Editing a minibinder against a Streptomyces DUF3168 protein

The target was a DUF3168 domain-containing protein from Streptomyces.

Target sequence: MSTEQRPTHVSVQLTDCARDDAQAVFAALGRAFPLVVEPAGHGAGATDGRPTVWSTTVDVARSGGHVDGGPLTGAVIADLSGGYQAVGKVREALEECFHAEDKGSASGDQEMEIRLRITPRD

Starting binder: PVVFAVEVPPLEAFEFRRRAYRLGLRVRILEQNAVDADGNVVHLFVVAAERLSEEIRRFLEQFRYERLN

The two are predicted to dock like this:
Amino acid sequence: MSTEQRPTHVSVQLTDCARDDAQAVFAALGRAFPLVVEPAGHGAGATDGRPTVWSTTVDVARSGGHVDGGPLTGAVIADLSGGYQAVGKVREALEECFHAEDKGSASGDQEMEIRLRITPRD
Amino acid sequence: PVVFAVEVPPLEAFEFRRRAYRLGLRVRILEQNAVDADGNVVHLFVVAAERLSEEIRRFLEQFRYERLN
Repeated sequence: MSTEQRPTHVSVQLTDCARDDAQAVFAALGRAFPLVVEPAGHGAGATDGRPTVWSTTVDVARSGGHVDGGPLTGAVIADLSGGYQAVGKVREALEECFHAEDKGSASGDQEMEIRLRITPRD
Repeated sequence: PVVFAVEVPPLEAFEFRRRAYRLGLRVRILEQNAVDADGNVVHLFVVAAERLSEEIRRFLEQFRYERLN
């Protein structure tokens, strides 16, 4: 490839969750796909001064082995954005590790975003 | 055409984009995960409308926004 292209990259934004749950989701994703960037926390919560948003980008061009996710203590809101095929692969990987409820989609010209509510699997 | 910058909290960003599209707005994200002086995370969107309708004005007023042109 002669230029940088991102058809297989999916941006992952996690909100409304504890740090340990965000780490568990990113760990599961990192086993399924290479992380393009190191996971980052953003913001400072009013009560504890800790990040309120966690983000990374995954590359779905390479799939890894089976995913072992850590336990979750509560719900995680995940917003996935990228190309349709790539977003679908990330959703599928999350469904293998966790219970994922689809909260809808938003589509622009060449990209889509879906929102999932991710909860512990029984 | 009129153009606005809009600050949107991450949890509201999904529905913001959906509602903006329903109103016929063009939407671009200018910056993700911006952090304001209070430590709050916002996404910075740019939205464009061919005309400013009352419905669009009422929608934008739900957020912190600024006209760019």

All structures and effects on binding described here were predicted by computer, not measured.

The first mutant combined L11R, V41A and H43L. The binder's L11 had rested against target T15, D16 and I77, V41 against H42 and V53, and H43 only grazed Q13. Predicted binding was weaker. A41 kept its partners, but the binder shifted, R11 made little contact, and hydrogen bonds to target R115 and Q13 disappeared, which may explain the decline.

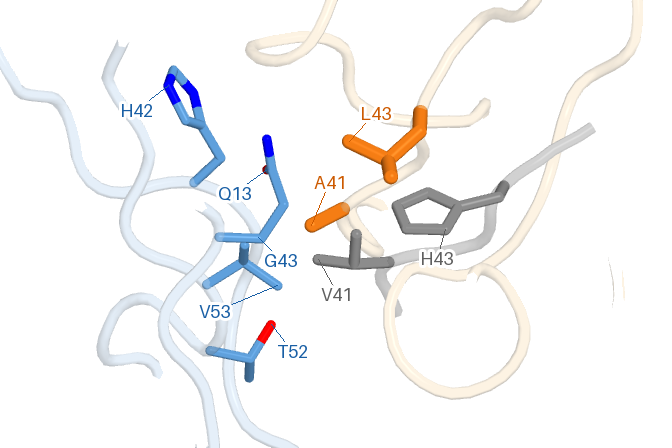
V41A and H43L near target Q13, H42 and V53, with old side chains gray, new ones orange and target residues blue. Here and below, any dashes link polar atoms that lie close in one sampled model; the text goes by what most predictions agree on, which may be fewer bonds.

The second mutant paired F14L with Q62E. In the binder's first helix, F14 had lain across target G104, S105 and E113 through R115, while Q62 had no lasting contact. The predicted effect was positive, making this the best design so far. L14 traded I114 for A106, which binder R17 now reached too. A smaller hydrophobic side chain may have seated the helix better, though Q62E could have contributed.

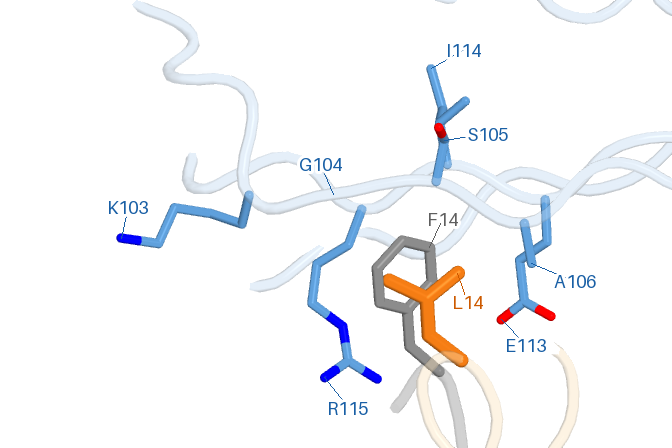
F14L beside target G104, S105, A106, E113 and R115.

Next came R17Q and R18L. Binder R17 had touched target A106 and formed a salt bridge with E113, while R18 brushed S105 and A106. The pair was predicted to weaken binding greatly, and the binder could not be placed reliably. Removing positive charge beside an acidic patch was a plausible cause.

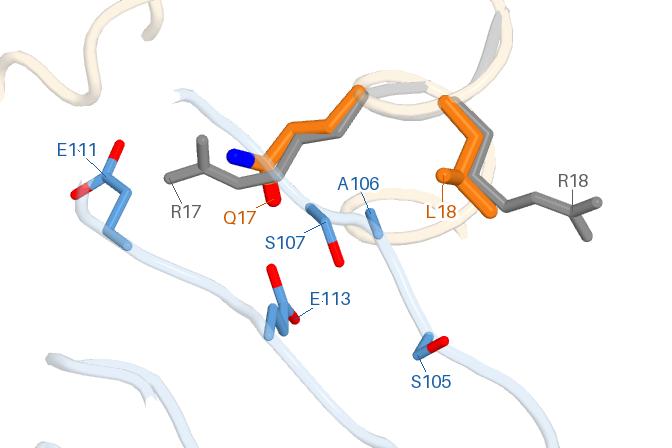
R17Q and R18L, overlaid on the earlier pose, near target S105, A106, E111 and E113.

The fourth mutant carried L11Y, R18I and V35L. Binder L11 had made a backbone hydrogen bond to target R115, R18 lightly touched S105 and A106, and V35 sat against G43. Predicted binding was much weaker. With no dependable model of the complex, the cause remained unclear.

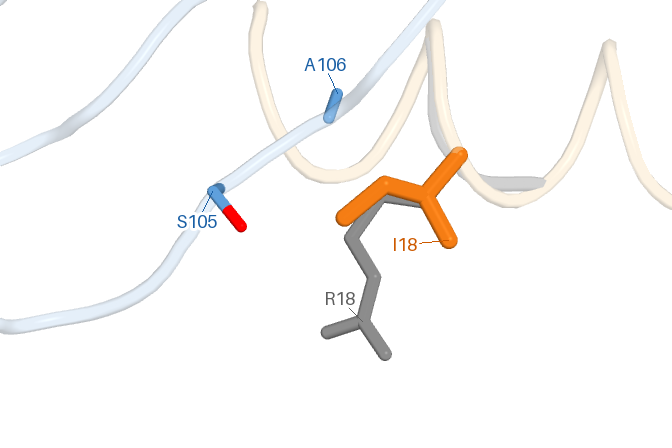
R18I, overlaid on the earlier pose, near target S105 and A106.

L11R then returned with E66R. Binder L11 still had its backbone bond to target R115, and E66 had no stable partner. This mutant was expected to be a stronger binder and became the best design so far. R11 kept the backbone bond, R66 stayed off the interface, and binder P10 lost touch with target V53. These contacts did not explain the gain, although added positive charge might suit the nearby acidic residues.

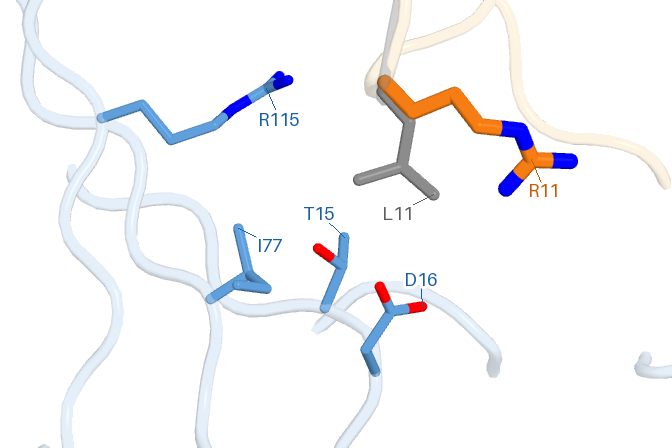
L11R near target T15, D16, I77 and R115.

The sixth mutant combined R18Y and Y21L. Binder R18 now hydrogen-bonded to the backbone of target S105, and Y21 covered A106, S107 and G108. The predicted effect was strongly negative. Both replacements only skimmed the surface, and binder R17 lost packing against target E113. This stretch of small residues seemed to suit arginine's long reach and tyrosine's broad ring.

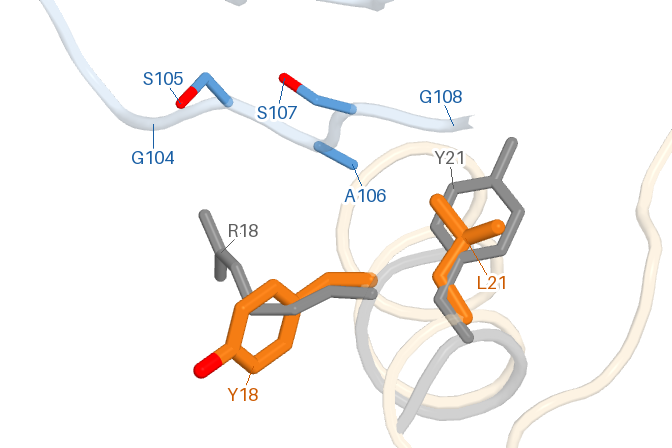
R18Y and Y21L along target G104 through G108.

A13Y, Y21Q and N33H followed. Binder A13 had grazed target E113, Y21 covered A106 through G108, and N33 hydrogen-bonded to Q13 and H42. Together they were predicted to weaken binding sharply. Y13 gained a hydrogen bond to E113, but Q21 hardly reached S107, and H33 kept the bond to Q13 while losing that to H42. The lost ring at position 21 was again a suspect.

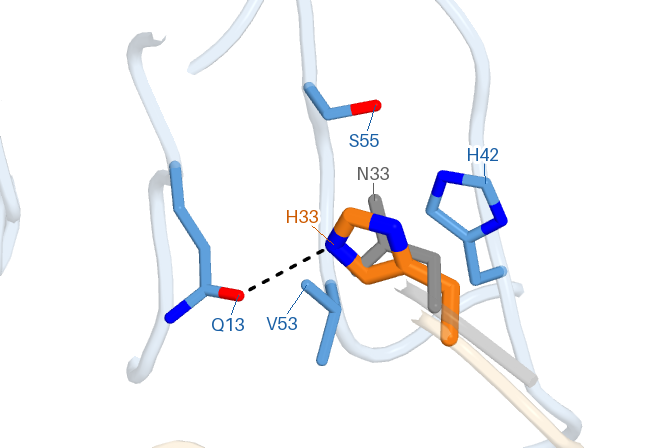
N33H near target Q13, H42, V53 and S55.

The eighth mutant brought together N33L, V41A and H43L. Binder N33 had its bonds to target Q13 and H42, V41 lay against H42 and V53, and H43 brushed Q13. Predicted binding was stronger, and this became the best design so far. L33 gave up the hydrogen bonds and nestled against H42 and V53, A41 added a backbone bond to T52, and binder P10 settled on T15 and V53. Nonpolar packing may have outweighed the lost polar contacts. V41A and H43L had also been in the first mutant, so their value probably depended on the surrounding edits.

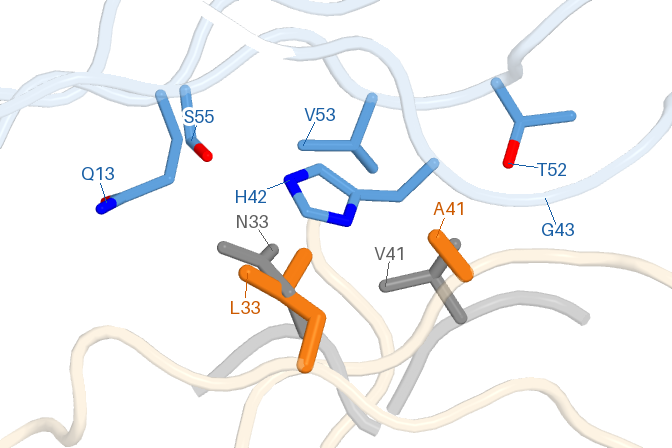
N33L and V41A near target Q13, H42, T52 and V53.

Then came P10A, L14V and N40M. Binder P10 had touched target T15 and V53 and bonded through its backbone to R115, L14 spanned G104 through A106, E113 and R115, and N40 grazed T52. This was expected to be a far weaker binder, and its position was uncertain. Shrinking both helix side chains may have left too little packing.

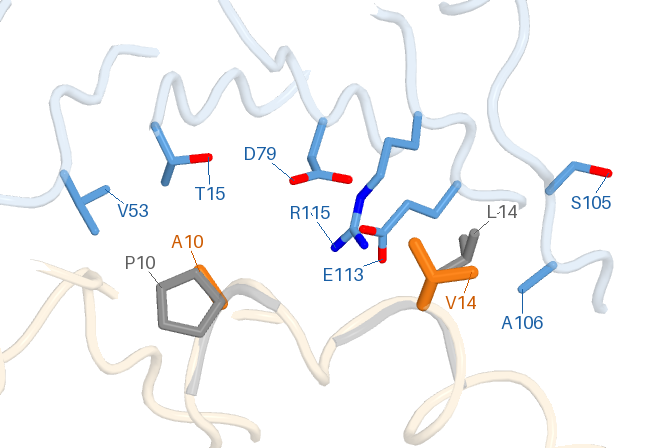
P10A and L14V, overlaid on the earlier pose, near target T15, V53, A106 and R115.

The tenth mutant paired L33Y with A41E, at binder positions that both rested on target H42 and V53. Predicted binding was much weaker. Y33 lay against H42 and G43, E41 hydrogen-bonded to T52, and neither held V53. Despite new hydrogen bonds elsewhere, binder P10 lost its contacts. Bulk and charge seemed poorly suited to this nonpolar spot.

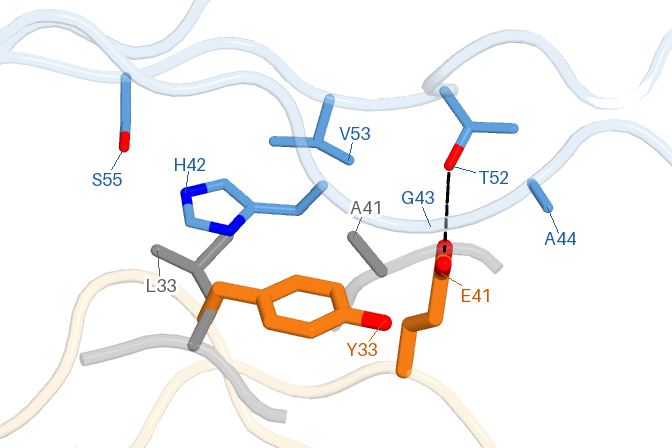
L33Y and A41E near target H42, G43, T52 and V53.

L14I, Y21R and L30F came next. Binder L14 had filled its patch between target S105 and R115, Y21 covered A106 through G108 and now hydrogen-bonded to E111, and L30 had no consistent contact. The predicted effect was heavily negative, with no trustworthy binding arrangement. Either helix edit might have disrupted the packing.

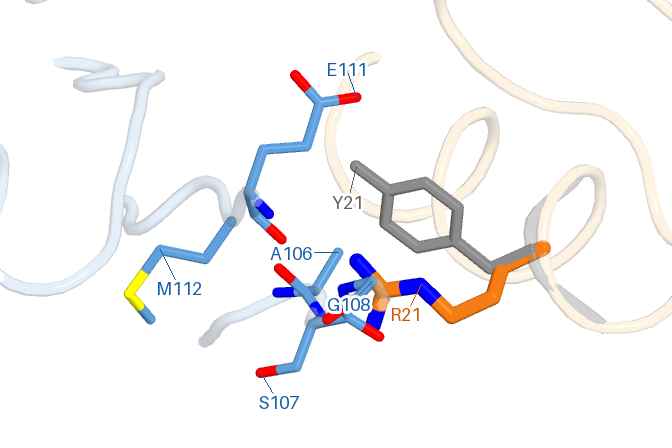
Y21R, overlaid on the earlier pose, near target A106, S107, G108 and E111.

The twelfth mutant joined L14I with L33D. Binder L14 had occupied that same patch, and L33 leaned on target H42 and V53. The edits were predicted to weaken binding severely, leaving the placement unresolved. Isoleucine branches closer to the backbone than leucine and may have fitted poorly, while aspartate would put charge against V53.

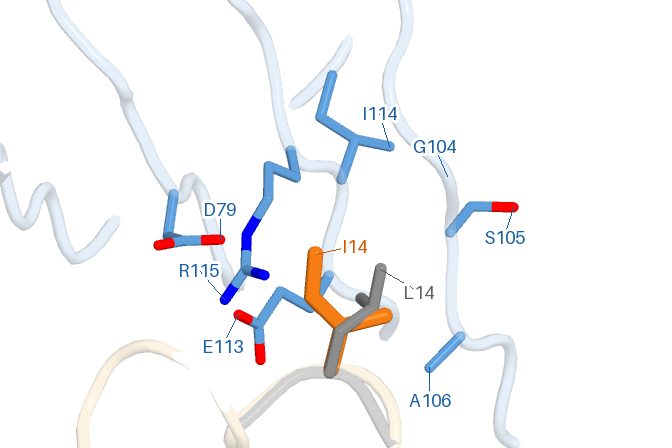
L14I, overlaid on the earlier pose, near target S105, A106, E113 and R115.

R17M and Y21I followed. Binder R17 had formed salt bridges with target E111 and E113, and Y21 had bonded to E111 while covering A106 through G108. Predicted binding was far weaker, and no convincing complex emerged. Neither nonpolar replacement could supply those glutamate interactions, a likely reason.

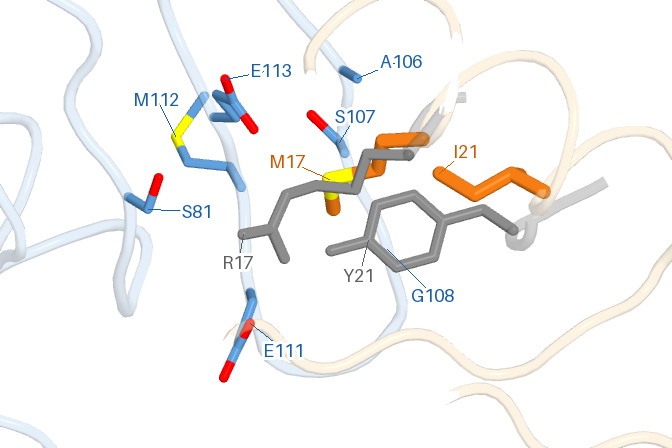
R17M and Y21I near target A106, G108, E111 and E113.

The fourteenth mutant carried L14Q and R28Y. Binder L14 had lain between target S105 and R115, whereas R28 had no regular partner. This was expected to be a much weaker binder and could not be positioned with confidence. A polar amide may have been a poor substitute for leucine's hydrophobic tip.

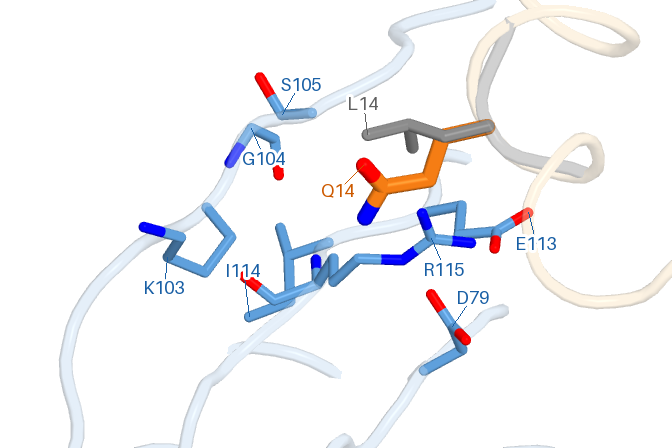
L14Q, overlaid on the earlier pose, near target G104, S105, E113 and R115.

Next were V27A and A41Y. Binder V27 had brushed target E111, and A41 sat against H42 and V53 with its backbone bonded to T52. The predicted effect was strongly negative, and the docking was uncertain. Tyrosine may have been too large for a site that had accommodated valine and alanine.

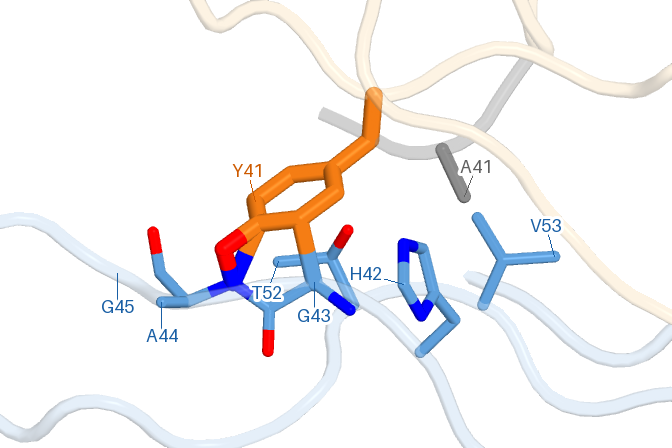
A41Y near target H42, T52 and V53.

The sixteenth mutant combined L14I, R18F and A41P. Binder L14 and R18 had both touched target A106, R18 bonded to the backbone of S105, and A41 bonded through its own backbone to T52. Predicted binding was much weaker, with no reliable geometry. Phenylalanine cannot make arginine's hydrogen bond, and proline lacks a backbone NH and disrupts strands, so several causes were possible.

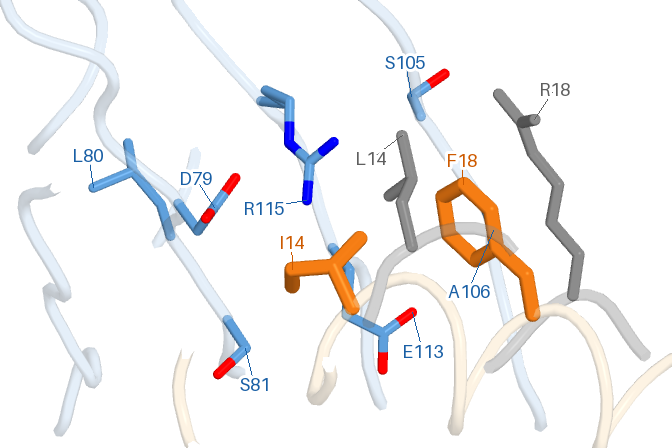
L14I and R18F, overlaid on the earlier pose, near target S105, A106, E113 and R115.

Then came P10E and G39M. Binder P10 had rested on target T15 and V53, and G39 made a backbone-to-backbone hydrogen bond with A44. The pair was predicted to weaken binding greatly, and the binder found no well-defined position. Glutamate may have spoiled the nonpolar contact, or methionine may have disturbed a backbone shape that needed glycine.

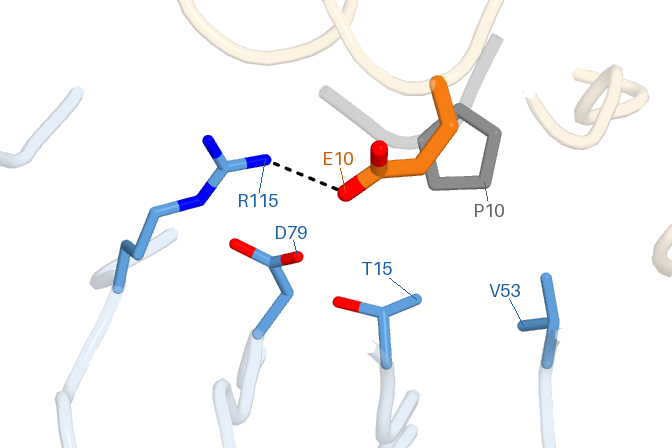
P10E near target T15, V53, D79 and R115.

The eighth mutant was the best overall, carrying L11R, F14L, N33L, V41A, H43L, Q62E and E66R. Its predicted binding was far stronger than the starting design's. In its confidently modelled interface, binder R11 also formed a salt bridge with target D16, and E31 hydrogen-bonded to T57.

Final binder: PVVFAVEVPPREALEFRRRAYRLGLRVRILEQLAVDADGNAVLLFVVAAERLSEEIRRFLEEFRYRRLN

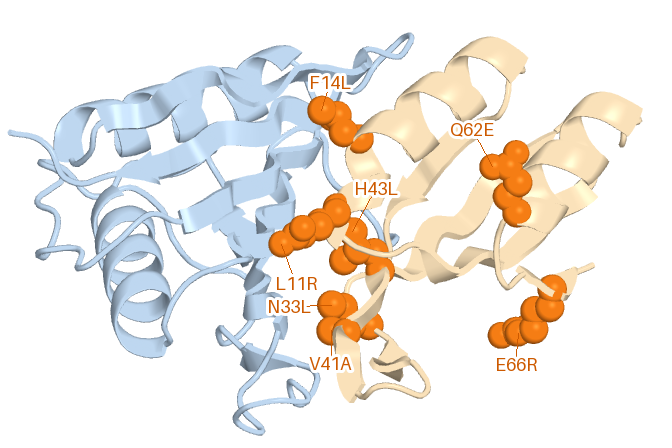
The final complex, with the target pale blue, the binder pale orange and side chains that differ from the start as orange spheres.

The predictions favored a binder that held two regions of this target. Along the binder's helix, they favored proline at 10 against target T15 and V53, arginine at 11 near D16, leucine at 14 between S105 and R115, arginine at 17 for E111 and E113, arginine at 18 for the S105 backbone, and tyrosine at 21 over A106 through G108. Around target H42 and V53, they favored leucine at binder position 33 and a small alanine at 41, with V35 and G39 retained against target G43 and A44.

They disfavored mutants that removed the arginines at 17 or 18 or the ring at 21, put valine, isoleucine or glutamine at 14, or brought large rings or negative charge to 33 and 41. Because edits always came in groups, these preferences were inferences about combinations, and no single edit's effect was established.